Designing a nanobody against a MerR family regulator from Rhodococcus

How can one small protein cover a surface that is both greasy and charged? The site on this target, a MerR family transcriptional regulator from Rhodococcus, mixes helix-borne hydrophobic side chains with several arginines. Hydrophobic groups gain from being shielded from water, whereas burying a charge is costly unless a polar partner takes the water's place.

The target sequence, which may be one domain of the protein: MRIGSLADAAGTTPRTVRHYHRLGLLGEPRRLSNGYREYTIDDVVRLMRIRWLADAGMPLGAIAAALDRSAPDGERRGRPI

The starting nanobody (VHH): QVQLQESGGGLVQAGGSLRLSCAASGSLASFNGVDWDRQAPGKQRELVATIFRPGTIVYADSVKGRFTISRDNAKNTVYLQMNSLKPEDTAVYYCNAQNQGRGGELLEYWGQGTQVTVSS

Modelled complex:
Amino acid sequence: MRIGSLADAAGTTPRTVRHYHRLGLLGEPRRLSNGYREYTIDDVVRLMRIRWLADAGMPLGAIAAALDRSAPDGERRGRPI
Amino acid sequence: QVQLQESGGGLVQAGGSLRLSCAASGSLASFNGVDWDRQAPGKQRELVATIFRPGTIVYADSVKGRFTISRDNAKNTVYLQMNSLKPEDTAVYYCNAQNQGRGGELLEYWGQGTQVTVSS
Repeated sequence: MRIGSLADAAGTTPRTVRHYHRLGLLGEPRRLSNGYREYTIDDVVRLMRIRWLADAGMPLGAIAAALDRSAPDGERRGRPI
Repeated sequence: QVQLQESGGGLVQAGGSLRLSCAASGSLASFNGVDWDRQAPGKQRELVATIFRPGTIVYADSVKGRFTISRDNAKNTVYLQMNSLKPEDTAVYYCNAQNQGRGGELLEYWGQGTQVTVSS
């Protein structure tokens, strides 16, 4: 899906999504041959989790660590580091 | 603490259908999201379908149009209806529920998994 569809699914904006990329909260997605970002269900789930933590008052600087700690099989859902 | 139990797996021929259930020991209505994941032998666990509060649903591209996630709050159960099954759908299917603790931390709960085997 494109950035607009991702933002809509999470109830946010493409500007917020790009901001989260700059902060390192979202990983860089695969790019299509035309250079556009291609997002998946994993990106929707992560974006929703960022929003839940932010809405609960967690500072954005703490959110990445919180998400990565709570994903015990993180490499099983994505590429190993 | 919530416990999740998957059921409804089994052996089915290609083109067949199965309905998986994820029953919770506590209220699922309070959870932020419920996912179905799957893991095939020798592969990484992957997200298949998710349902978020208040009702946003997202599918992996590989199952779009074939699988349907739904939630019955009265039964504290999330379902995965799997139609037009293919051999590549063979995996252990897990449900996963997510909520937040008092400190804002993300809490995840996993079921034990149910085996789905699709024969050609």

All structures and binding effects described here are predicted by computation, and none has been measured. Residues are numbered sequentially along each chain, without an antibody numbering scheme.

In the starting model, the binder's L47, T50, F52 and V58 cover a hydrophobic stretch that includes the target's I41, V44, V45 and M48. The binder's N32, Q100 and L106 lie against the target's W52, while its D35 and E108 form salt bridges with the target's R49. Each step makes replacements in the running best, initially this design, and is compared with it.

1. What happens with F to N at position 52 in CDR2, together with L to I at position 106 in CDR3? The variant ranks worse, and the starting design stays. The binder's F52 covers the target's V44, V45, M48 and W52, and its L106 rests on the target's R49, W52 and S70. The variant has no reliably modelled binding position, so its contacts are unknown. A small polar amide is probably a poor cover for a greasy patch, but isoleucine's different branching could also contribute.

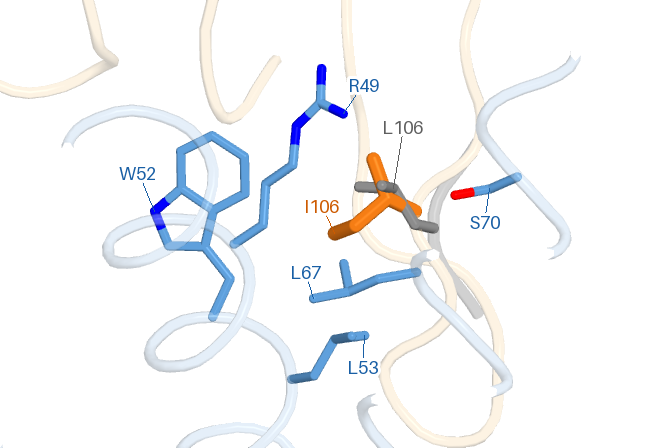
L to I at position 106 near the target's R49, W52 and S70, with the variant laid onto the earlier pose, the old side chain in gray, the new one in orange and target residues in blue. Here and below, any dashes link polar atoms that lie close in one sampled model; the description keeps to bonds found in a majority of the models.

2. How does the design fare with N to H at position 32 in CDR1 and Q to R at position 98 in CDR3? It ranks worse, and neither replacement is kept. The binder's N32 lies against the target's W52, while Q98 only grazes the target's R49 and W52. The prediction cannot place the variant with confidence. An arginine near the target's R49 may be repelled, and histidine may not fit where asparagine does, but this step cannot separate the two.

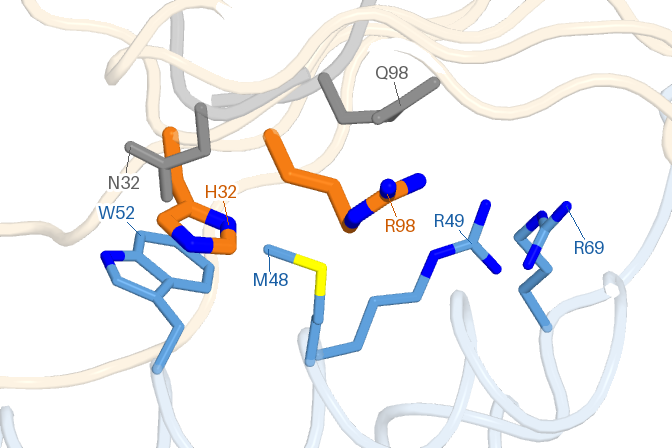
Q to R at position 98 and N to H at position 32, with the target's M48, R49, W52 and R69.

3. What about N to G at position 32 with F to L at position 52? This pair also ranks worse than the starting design. Both original residues touch the target's W52, and no dependable pose emerges without them. Glycine removes a side chain and loosens the backbone, while leucine stays hydrophobic but offers less surface than phenylalanine. Either change, or their combination, could be responsible.

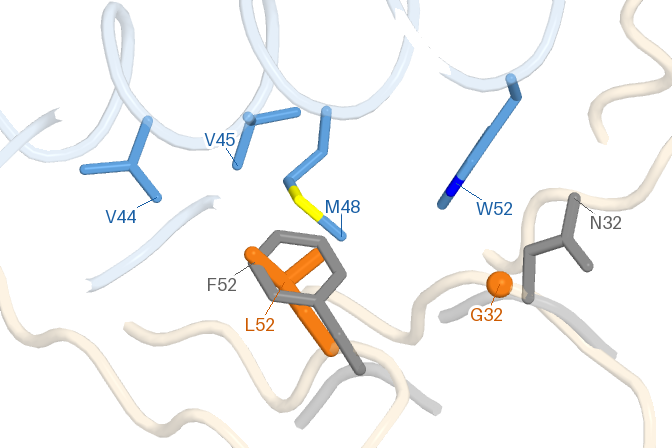
F to L at position 52 and N to G at position 32, with the target's V44, V45, M48 and W52.

4. What does F to T at position 52 do by itself? It ranks worse, leaving the running best unchanged. The variant's placement is uncertain, but here a single replacement accounts for the result. Threonine is short and carries a hydroxyl, so it probably covers little of the nonpolar surface formed by the target's V44, V45, M48 and W52.

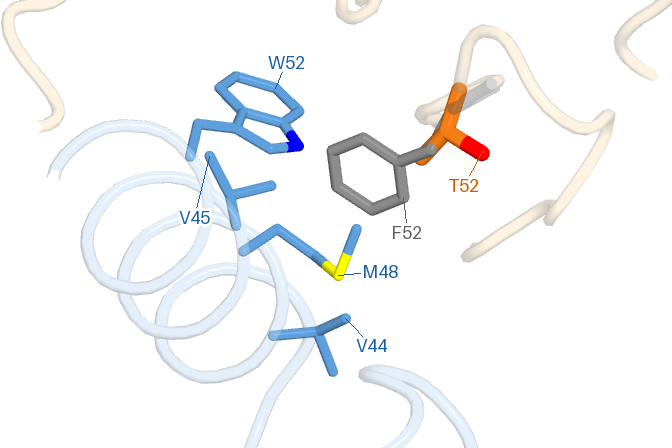
F to T at position 52, laid onto the earlier pose, with the target's V44, V45, M48 and W52.

5. What follows from G to E at position 33 in CDR1? The design ranks better and becomes the running best. Glycine makes only glancing contact with the target's W52, whereas glutamate lies against that ring and forms a salt bridge with the target's R49. It seems to suit both neighbours, offering methylene groups to the tryptophan and a negative tip to the arginine. The pose shifts as well: the binder's E108 gives up its salt bridge with the target's R49, and its T50 leaves the target's I41.

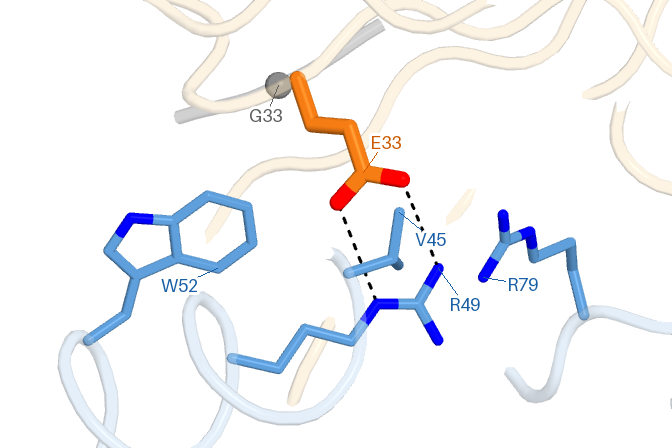
G to E at position 33, with the target's V45, R49, W52 and R79.

6. With E33 carried forward, what comes of T to Y at position 56 and V to S at position 58, both in CDR2? The variant ranks far worse and is dropped. The binder's T56 only brushes the target's A9, but V58 sits on the target's I41 and V44. No trustworthy pose is found for the variant. Serine plausibly gives up a hydrophobic contact, and the bulky tyrosine may be hard to accommodate, though neither is tested alone.

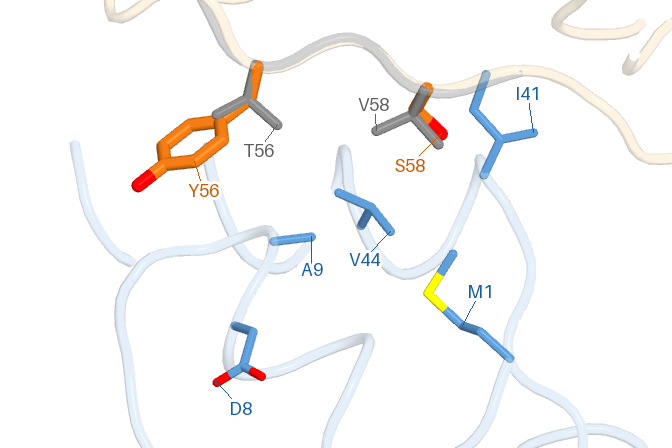
V to S at position 58 and T to Y at position 56, laid onto the earlier pose, with the target's M1, D8, A9, I41 and V44.

7. Where does N to S at position 32 leave the design? It ranks far worse, so asparagine stays. The binder's N32 rests on the target's W52, and the serine variant cannot be placed reliably. Serine is also small and polar, which suggests that asparagine's particular shape or amide group matters, either against the ring or within CDR1. That would fit the histidine and glycine variants too, although those carry second replacements.

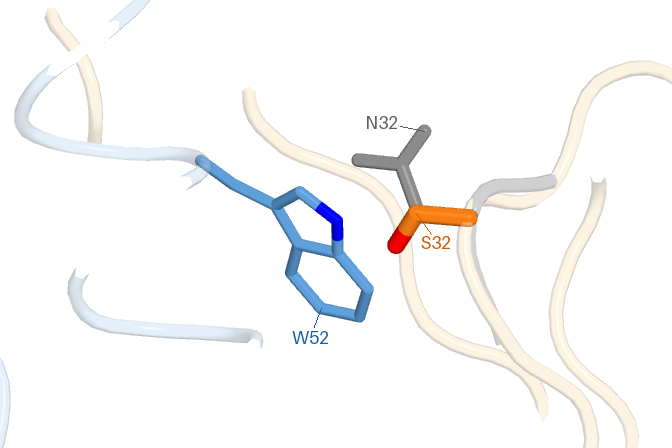
N to S at position 32, laid onto the earlier pose, with the target's W52.

8. What is the effect of F to W at position 52 with V to D at position 58? Together they rank far worse and are discarded. The binder's F52 and V58 share the hydrophobic stretch from the target's I41 to its W52, and the variant has no well-defined pose. Aspartate would bring a charge against the target's I41 and V44, a likely penalty, while the larger ring may crowd its neighbours. Their separate effects remain unknown.

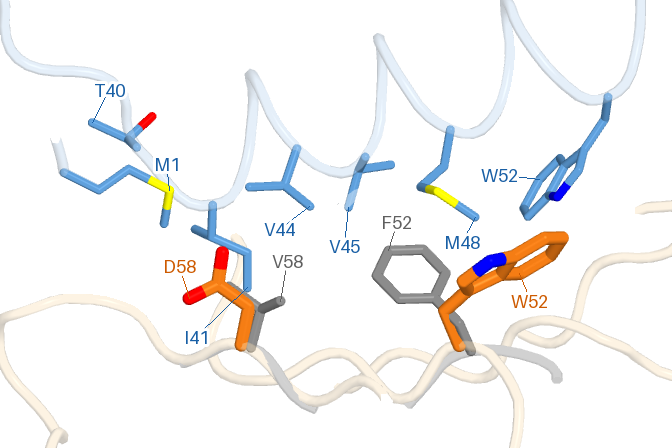
F to W at position 52 and V to D at position 58, laid onto the earlier pose, with the target's I41, V44, V45, M48 and W52 among the residues drawn.

9. How do F to L at position 52 and E to S at position 108 in CDR3 compare with the running best? They rank better, and both are carried forward. The binder's L52 touches the target's V45 and W52, giving up phenylalanine's contacts with V44 and M48. Its E108 had been resting on the target's R79, whereas S108 just skims the target's R76. As the pose shifts, the binder's R53 meets the target's W52, its T50 moves from the target's V45 back to I41, and its L47 leaves the target's D42. The gain may come from this repositioning, and neither replacement can take the credit alone. Leucine also appears in step 3, with a different partner and without E33, so its value may depend on context.

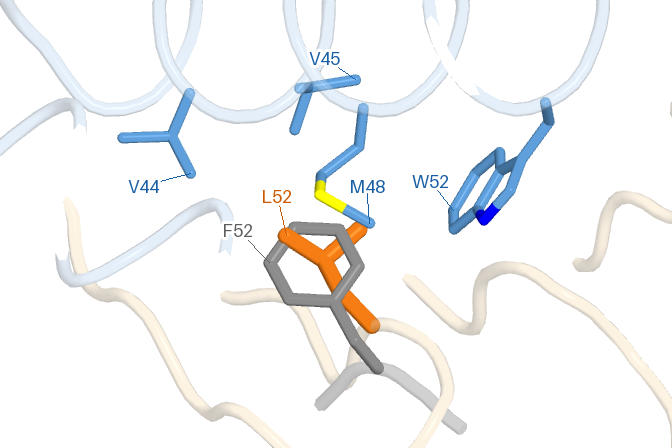
F to L at position 52, with the target's V44, V45, M48 and W52.

10. What does E to M at position 33 do? The design ranks far worse, and glutamate is retained. The binder's E33 pairs with the target's R49 and lies against its W52, while the methionine variant yields no reliable pose. Methionine has comparable length and could still cover a ring, but it has no charge. The salt bridge is therefore the likeliest thing missing.

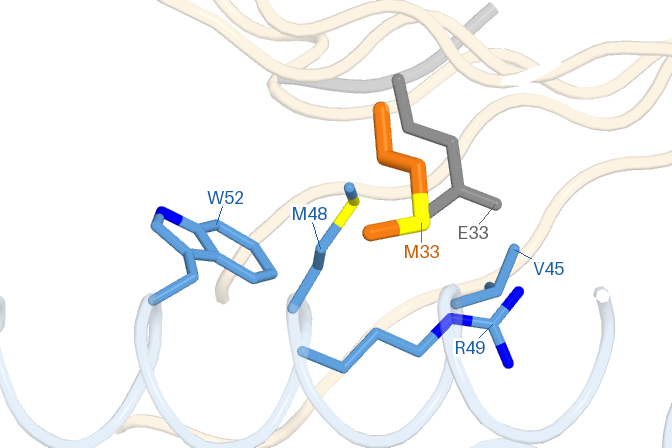
E to M at position 33, with the target's V45, M48, R49 and W52.

11. And if E to M at position 33 comes with G to I at position 104 in CDR3? This variant ranks far worse too and is set aside. The binder's G104 lies at the fringe of the target's L53 and A56, where isoleucine could in principle add hydrophobic contact, but no dependable pose shows it doing so. Because methionine at position 33 is already very costly alone, little can be concluded about position 104.

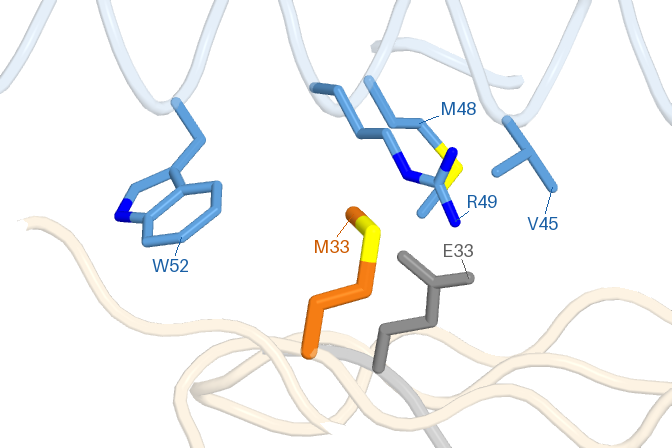
E to M at position 33, shown beside the target's V45, M48, R49 and W52.

12. What results from Y to F at position 59 in CDR2? It ranks far worse, so the running best keeps tyrosine. The binder's Y59 makes only marginal contact with the target's I41, and the replacement removes just a hydroxyl, yet the variant cannot be positioned confidently. The contacts do not explain so large an effect.

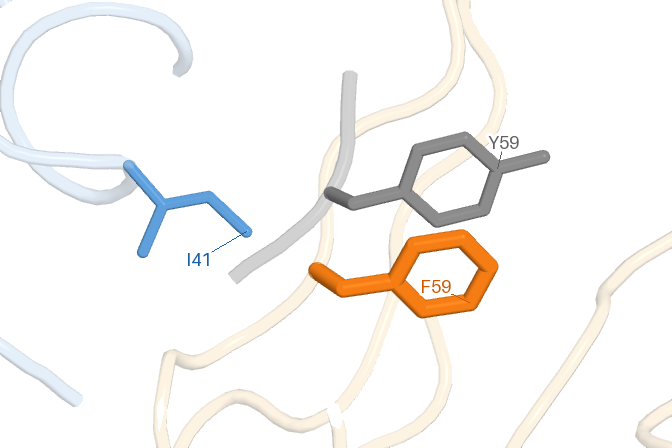
Y to F at position 59, with the target's I41.

13. How does Q to L at position 100 in CDR3 turn out? It ranks better and joins the running best. Glutamine touches the target's W52 and hydrogen-bonds to its backbone. Leucine loses that bond but nestles among the target's R49, W52, L53 and L67. These offer a largely nonpolar surface, including the stem of the arginine, so the broader hydrophobic contact probably outweighs the lost bond. Elsewhere, the binder's G104 gains a backbone hydrogen bond to the target's S70, and its L52 loses contact with the target's V45.

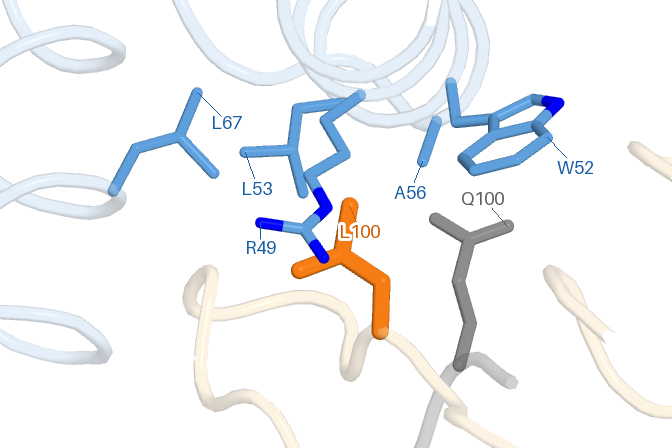
Q to L at position 100, with the target's R49, W52, L53, A56 and L67.

14. What does Y to F at position 59 do now that L100 is present? It ranks about the same, and tyrosine stays. Either ring only grazes the target's I41. The contrast with step 12 argues against an essential role for the hydroxyl. Perhaps L100 makes the modelled complex more tolerant, or perhaps the earlier result reflects a fragile prediction.

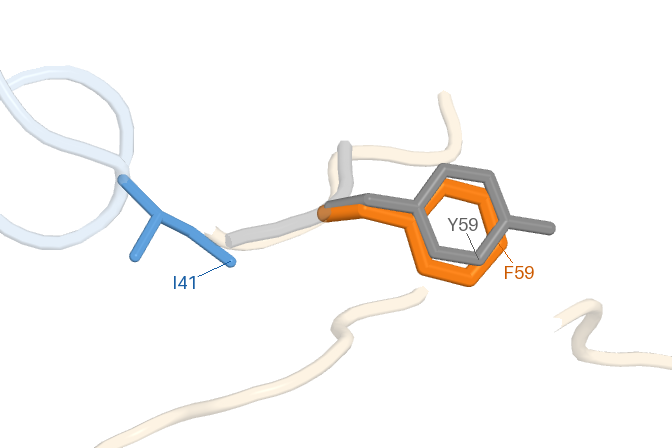
Y to F at position 59, shown beside the target's I41.

15. What happens when E to M at position 33 is paired with T to I at position 56? The design ranks far worse, and both are rejected. In the running best, the binder's E33 now forms salt bridges with the target's R49 and R76 while touching its W52, and T56 rests on the target's A9. The variant's binding position is unresolved. Losing the charge could be enough to explain this, so the effect of isoleucine stays open.

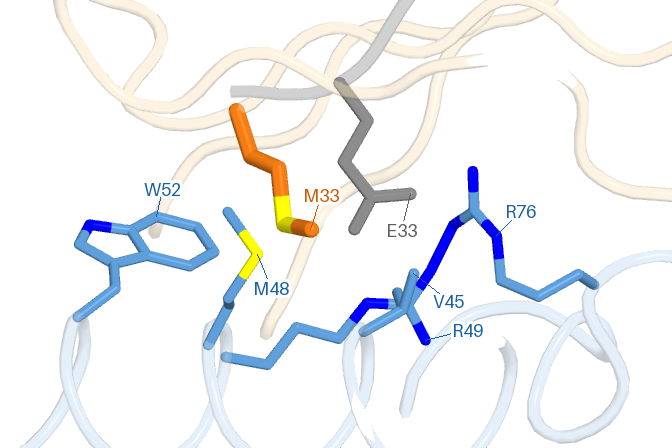
E to M at position 33, with the target's V45, M48, R49, W52 and R76.

16. How does E to M at position 33 fare alongside N to G at position 99 in CDR3? It ranks far worse, and the running best stands. The binder's M33 touches the target's R49, but glutamate's salt bridges and its contact with the target's W52 are gone. N99 has no consistent target contact, and G99 only brushes the target's W52. In the shifted pose, the binder's D35 pairs with the target's R49, L47 reaches the target's V45 and V58 reaches the target's M48. Meanwhile, the binder's T50, R53 and L100 lose contact with the target's I41, W52 and R49, respectively. The new contacts apparently do not compensate, in line with the other methionine variants.

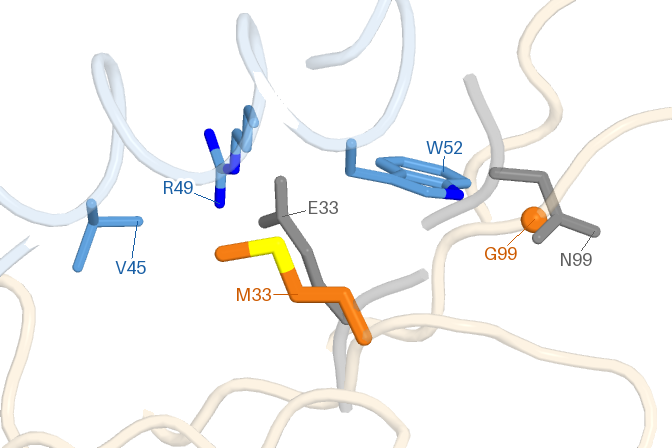
E to M at position 33 and N to G at position 99, with the old binder laid onto the new pose and the target's V45, R49 and W52 drawn.

The best design overall comes from step 13 and carries G to E at position 33, F to L at position 52, Q to L at position 100 and E to S at position 108. It ranks far better than the start, and its predicted interface is moderately confident.

The final sequence: QVQLQESGGGLVQAGGSLRLSCAASGSLASFNEVDWDRQAPGKQRELVATILRPGTIVYADSVKGRFTISRDNAKNTVYLQMNSLKPEDTAVYYCNAQNLGRGGELLSYWGQGTQVTVSS

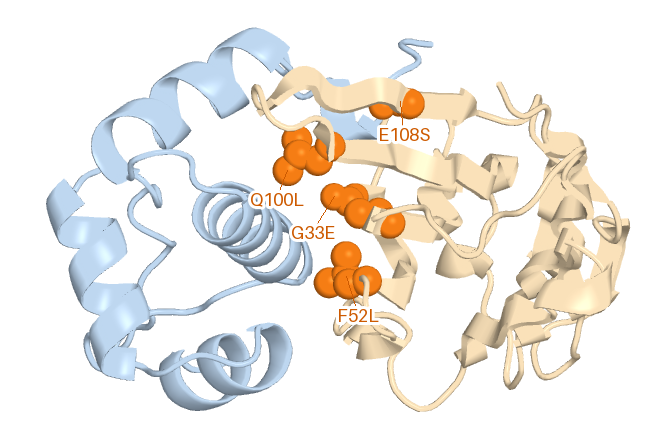
The whole final complex, with the target in pale blue, the binder in pale orange and the side chains that differ from the start as orange spheres.

What does this target want from a binder? The predictions favor covering the target's W52 while giving its arginines polar partners. The best evidence is for glutamate at binder position 33, which reaches the target's R49, R76 and W52, for leucine at position 100 among the target's R49, W52, L53 and L67, and for keeping asparagine at position 32 against the tryptophan. In the final model, the binder's D35 and D37 also pair with the target's R76 and R77, and its Q98 hydrogen-bonds to the target's R49, although no step isolates their contributions.

The predictions also favor a hydrophobic side chain at binder position 52, where leucine improves the ranking in company with S108, and valine at position 58 over the target's I41 and V44. They disfavor trading the charge at position 33 for methionine, substituting serine at position 32 and placing a small polar residue at position 52. Polar or charged residues at position 58 and arginine at position 98 also look unpromising, though that evidence comes only from paired replacements.